# Shaping a minibinder for a fungal DUF1857 protein

The target is a DUF1857 family protein from the mushroom family Psathyrellaceae. Its binding site combines a helix rich in polar and charged side chains with neighboring loops that offer hydrophobic patches. The binder is a 92-residue protein with three helices. All structures and outcomes here come from a structural model, so they are plausible predictions that no experiment has checked.

Target sequence: MSKPSIACSRKVNPEGVPKLSAAQVWKGLTLKARDPVSFIPIAKSSEIIEDLGNTFTRRVVLGDNPPITEVIVQHEGAIIYFESPETGHKVTNILSYDENNELILTYCFANGIPGQKFTDQVPAPEVLNQSAGKSVEKTLEVIRRMVADGTIKEE

Starting binder sequence: SDGPLSEEEREEVLERFEELLEEARELIDEAIEGIGSPNKEIFAKMAEELIDEMEDMFDEFEERLDAGDMTLDEAEAAIARVQLKLYFFLFS

This is the structural model for those sequences.
């Protein structure tokens, strides 16, 4: 059983969308980490079961699945680590800049993709990027909405 | 036939893809209906775009099957691509 890893990047500010600052994107990422229900369509509930600030543990119910516990570590402005002790999956969010100082958001999925099982034939990296990259795009669209409606107040 | 798949295999993978699309529409509709947050409209629009994309993928899949231009491995990969897109939209 294969456990592929993939990292997928998208421009935060492609042409034709409202522009986001690094502070706005970071706020959105931290809001998602603490309350995934607003960002994940099938999320039914979430609960912070231990909170040490930049390190916390959440329990999330997605659809009819058993609850998932994740330990989350935030490194202000740059990186959020998510680790599920139950599955061994690791997800990482990275907010960075490209060579032109344009903002890039990257999601990394290590040790397999949650909820997915692969045989000997793992999809090509560009296929995984087209699928997993939808999560990056969806997150950015939600953040743009939250800035526009005043939920995210950072500038 | 001259294609890489038997007629039985072609009918099977076509049925699997169609069933996947029907299930996807139901899961997406249920998930969107259950959203109580102000982000519901964004997800509904994204869901419409995802469904359109998956239907386009099915049309391309069917064209390749009819042309005899698809192996079993390629058919399974195409179905898996749709499953992955559905997963990342709903669960990520």

Each variant is made from, and compared with, the best design so far, called the working design. Substitutions always refer to the binder.

## Around the target's P41 and P114 loops

What does A31Y/F43K do to the starting design? The variant is predicted to bind far more weakly, and is dropped. Binder F43, in helix 2, lies against target S38, F39, P41, K138 and V142; lysine trades all of that for a hydrogen bond to the target S38 backbone. In helix 1, tyrosine touches target P41 as alanine does. Lost hydrophobic packing is a likely cause, though the substitutions are not tested separately.

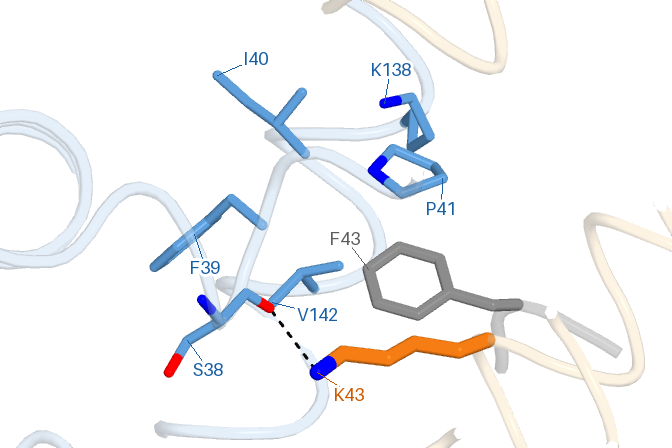
F43K, with the old side chain in gray, the new one in orange, and target residues including S38, P41, K138 and V142 in blue. The close-ups each come from a single predicted structure, whose polar contacts are dashed; the description keeps to bonds found in a majority of the models.

How does F43L/A77L fare? It is predicted to bind more tightly and becomes the working design. Binder L43 keeps contact with target K138 and V142, while L77, in binder helix 3, reaches target P123. Either could supply the gain, but position 43 apparently does not need an aromatic ring.

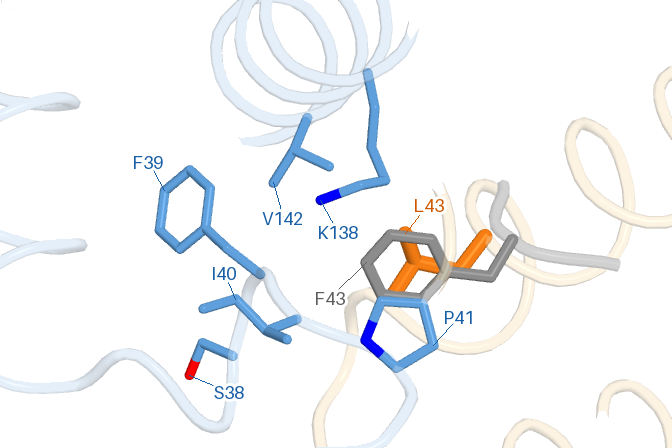
F43L beside target S38, F39, P41, K138 and V142.

What happens with A31F/L90V? Predicted binding weakens, so neither is kept. Valine preserves the backbone hydrogen bond between binder helix 3 and target I42, but loses leucine's contact with target P41. Binder F31 touches target P41 while giving up target I42. Together they seem to fit this hydrophobic loop less closely.

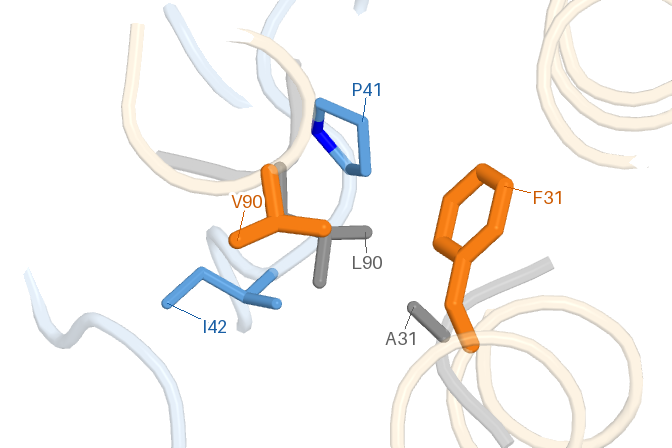
L90V and A31F with target P41 and I42.

Does A31V/L77W/Y87V make a difference? It is predicted to bind about as tightly, and the working design stays. Tryptophan spreads across target Q121, V122 and P123. Binder V87 touches target G115 and Q116 but has no hydroxyl to replace tyrosine's hydrogen bond to the target P114 backbone, and binder V31 loses target I42. Gains and losses may cancel.

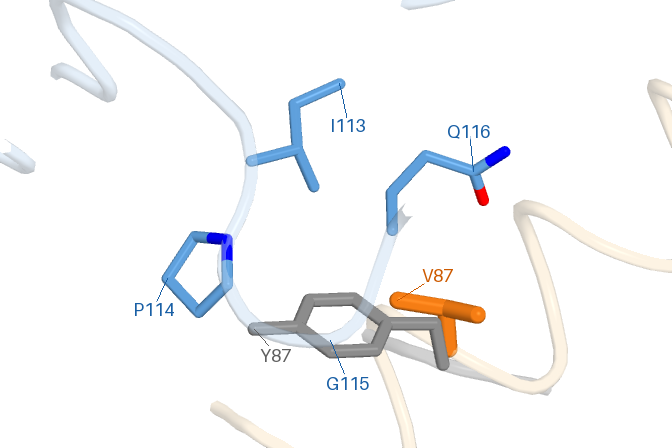
Y87V beside target I113, P114, G115 and Q116.

And I35V/N39L, in the loop after binder helix 1? This pair is predicted to bind more weakly and is set aside. The shorter valine only grazes target P41. Leucine cannot make asparagine's side-chain hydrogen bond to the target S38 backbone, and hardly reaches target V142, so it appears to offer little in exchange.

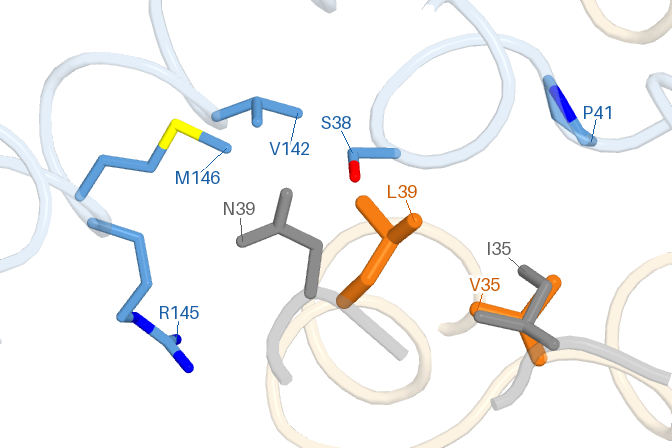
N39L and I35V near target S38, P41 and V142.

## Along the target helix from V127 to M146

What comes of R81H/K85M, in binder helix 3? The model predicts tighter binding, and both substitutions join the working design. Histidine rests against target V127 and Q130, replacing an arginine that hydrogen-bonds to Q130. Methionine keeps contact with target S131, gives up lysine's hydrogen bond to the target Q130 backbone, and removes a positive charge close to target K134. Relief of that repulsion plausibly outweighs the lost bonds.

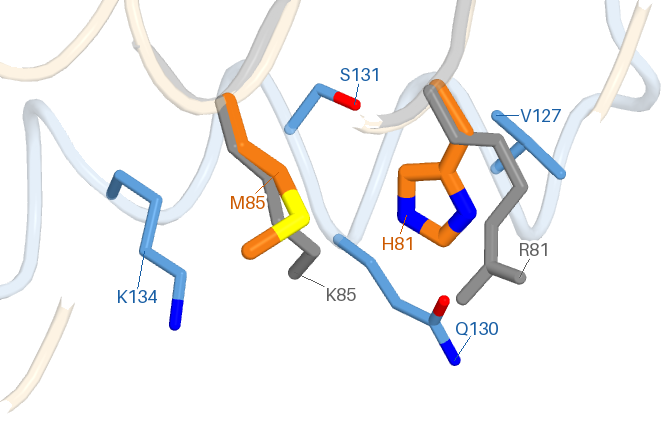
K85M and R81H with target V127, Q130, S131 and K134.

Where does N39F/I42L lead? Predicted binding is essentially unchanged, so the pair is left behind. Phenylalanine exchanges the hydrogen bond to target S38 for packing across target S38, V142, R145 and M146, and binder L42 adds target E141 and V142. However, the salt bridge from binder E41 to target R145 disappears. The broader packing may only repay the lost polar interactions.

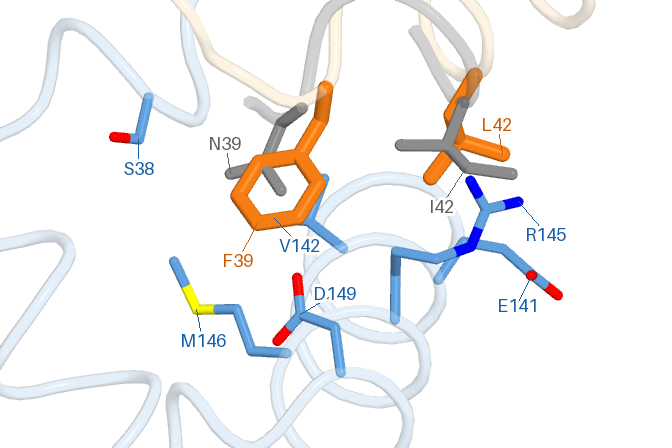
N39F and I42L near target S38, E141, V142, R145 and M146.

What about D73Y/M85Y? The variant is predicted to bind about as well as the working design, which stays in place. Binder Y73 reaches target Q121, and binder Y85 lies along target Q130, S131 and K134, while binder H81 loses target Q130. Aromatic rings on these polar side chains seem to bring little net benefit.

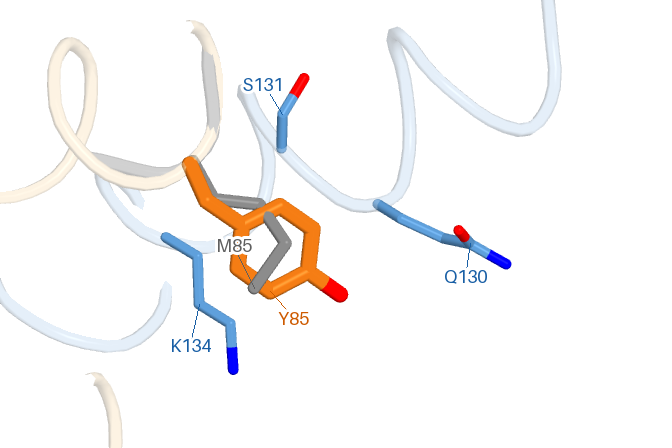
M85Y beside target Q130, S131 and K134.

How does M46F/F89D compare? It comes out level in predicted binding and is not adopted. In helix 2, phenylalanine extends methionine's contacts with target K138 and E141 to K134 and E137. In helix 3, aspartate loses the ring's packing against target P41 and K138, but its backbone hydrogen-bonds to that lysine. One change may offset the other, and a negative charge may be tolerable near lysine.

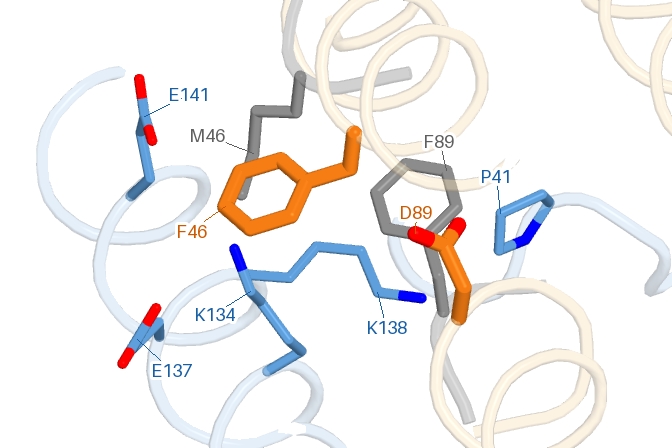
M46F and F89D with target P41, K134, E137, K138 and E141.

What follows from L77A/H81R/M85K, which restores three starting residues? Binding is predicted to be weaker, and the working design stands. Binder K85 regains its hydrogen bond to the target Q130 backbone but again sits near the like charge of target K134. Arginine keeps target V127 and loses Q130. Neither residue at binder position 77 makes a lasting contact here, which points to positions 81 and 85 as the likelier cause.

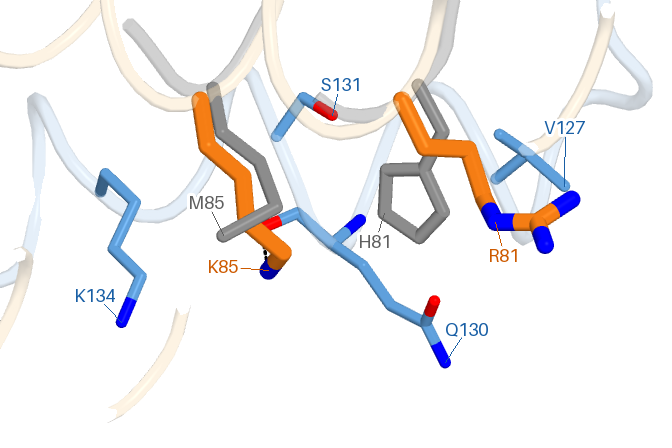
M85K and H81R with target V127, Q130, S131 and K134.

What is the effect of E53D/H81Y/L84N? This variant is predicted to bind more weakly and is discarded. Aspartate, one carbon shorter than glutamate, loses the salt bridge from binder helix 2 to target K134. Binder L84 sits against target Q116, F118 and P123, whereas polar asparagine makes only glancing contacts. Tyrosine adds target S131, apparently too little to compensate.

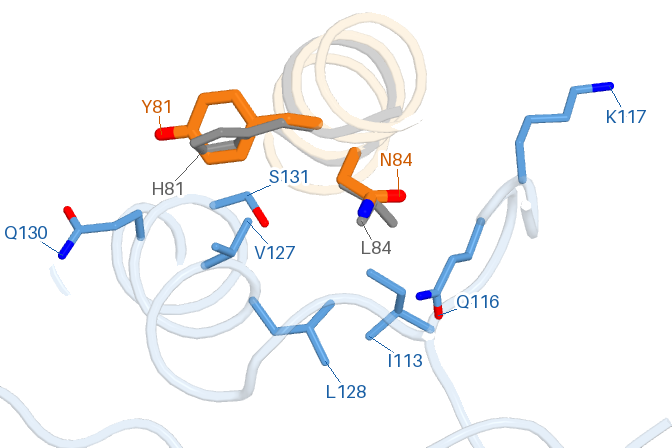
L84N and H81Y near target Q116, V127, L128, Q130 and S131.

## The binder's C-terminus and the rim of the site

What does E41D/E76N/S92V bring? It is predicted to bind more tightly, and all three substitutions carry forward. At the binder's last position, serine hydrogen-bonds to target S135 and, through its backbone, K138. Valine instead nestles against target F109 and S135, with a backbone hydrogen bond to target K32. Binder D41 keeps the salt bridge to target R145, and binder position 76 has no lasting contact either way. Valine's hydrophobic packing is thus the likeliest explanation, though no variant isolates it.

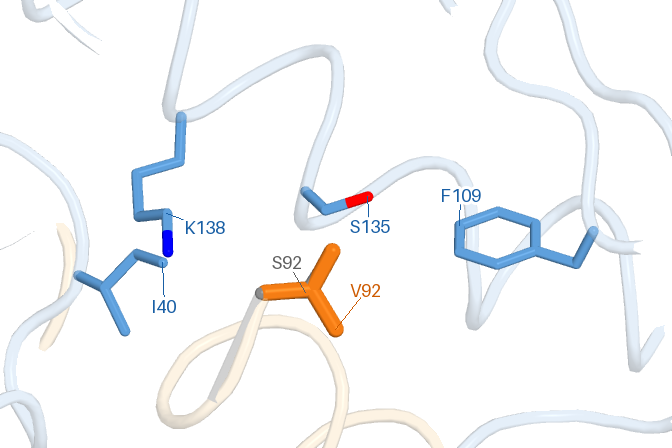
S92V among target I40, F109, S135 and K138.

How does N39F/A80Q turn out? Weaker binding is predicted, so the working design is retained. Phenylalanine again swaps a hydrogen bond for packing along target S38, V142, R145 and M146, while glutamine, in helix 3, just brushes target K117 and F118. Elsewhere, binder L27 loses target I42, and binder L50 and M85 lose target K134, suggesting an unfavorable shift in the fit.

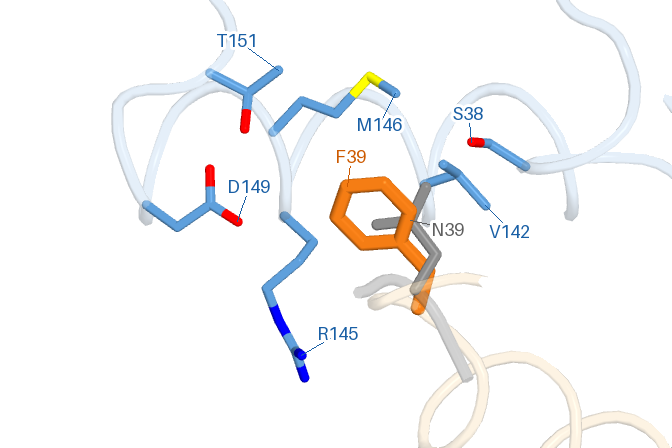
N39F beside target S38, V142, R145 and M146.

Does D73S/F89Y/F91L alter the picture? The variant is predicted to bind more weakly and goes no further. Binder position 73 remains marginal, and tyrosine preserves phenylalanine's contacts with target P41 and K138. The clearest local difference is at binder position 91, where leucine holds target I42 but no longer reaches target L62. That shorter reach may account for the decline.

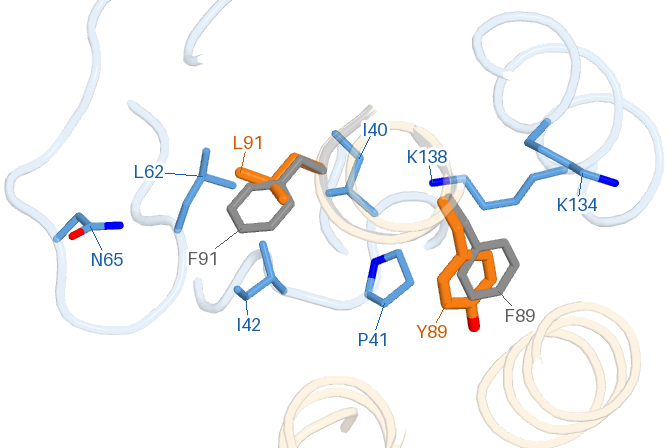
F89Y and F91L with target P41, I42, L62 and K138.

What of T71S/A80Q? Predicted binding holds steady, and neither substitution is kept. Binder position 71, in a loop, does not engage the target. Glutamine now lies against target F118 and P123, but binder L84 loses target P123 and binder Y87 loses its packing on target P114. Both A80Q and N39F thus appear in neutral variants, and the contacts do not fully explain why they fare worse together.

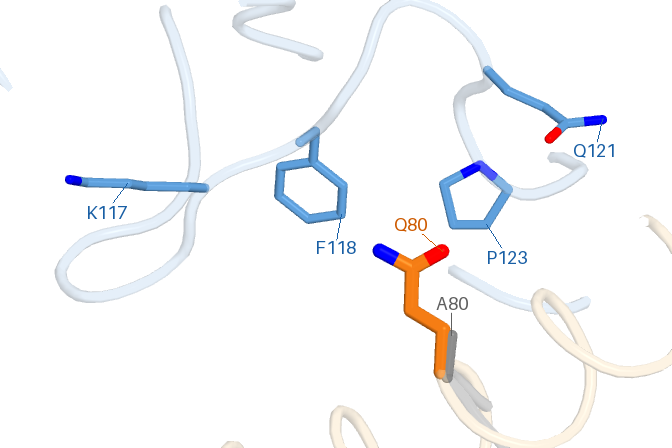
A80Q near target K117, F118, Q121 and P123.

What results from A31K/H81I/V92Y? It is predicted to bind far more weakly and is dropped. Lysine brings a positive charge close to target K44 and loses target P41. Isoleucine gives up histidine's contact and hydrogen bond with target Q130, though its backbone bonds to target S131. Tyrosine reaches target F109 and P114 but leaves S135. Charge repulsion and extra bulk at the terminus are both plausible causes, and their shares cannot be separated.

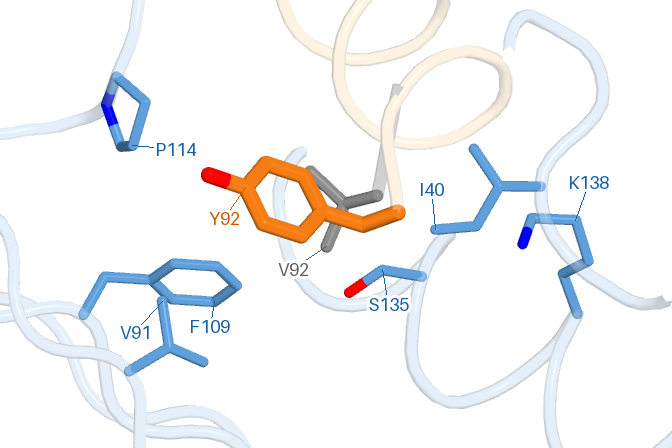
V92Y among target F109, P114, S135 and K138.

## The whole interface

The best design overall carries E41D/F43L/E76N/A77L/R81H/K85M/S92V. It is predicted to bind far more tightly than the starting design, and its interface is modelled with confidence.

Final binder sequence: SDGPLSEEEREEVLERFEELLEEARELIDEAIEGIGSPNKDILAKMAEELIDEMEDMFDEFEERLDAGDMTLDEANLAIAHVQLMLYFFLFV

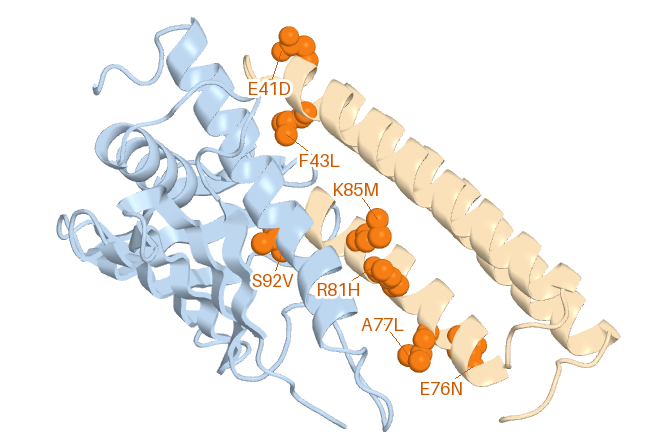
The final complex, with the target in pale blue, the binder in pale orange and side chains that differ from the start as orange spheres.

The predictions favor a hydrophobic end to binder helix 3. Binder L84 meets target F118 and P123, binder L90 meets target P41, and binder F91 spans target I42 and L62. Binder F88, never varied, sits against target F109 and I113. A compact nonpolar residue such as valine appears to suit binder position 92.

On the binder's other helices, the predictions favor a small alanine at 31 and a hydrophobic leucine at 43. They also favor keeping polar links: binder N39 to the target S38 backbone, an acid at binder position 41 to target R145, and binder E53 to target K134. Facing the target helix, histidine at binder position 81 with uncharged methionine at 85 is preferred to arginine with lysine.

Because substitutions come in groups, the cautions are inferences. In the binder, the predictions argue against lysine at 31 or 85, near the target's own lysines, or at 43, on a largely hydrophobic patch. They also discourage shortening or making polar the side chains that pack at 35, 84, 90 and 91, and they give little reason to add large aromatic rings simply to touch more of the target.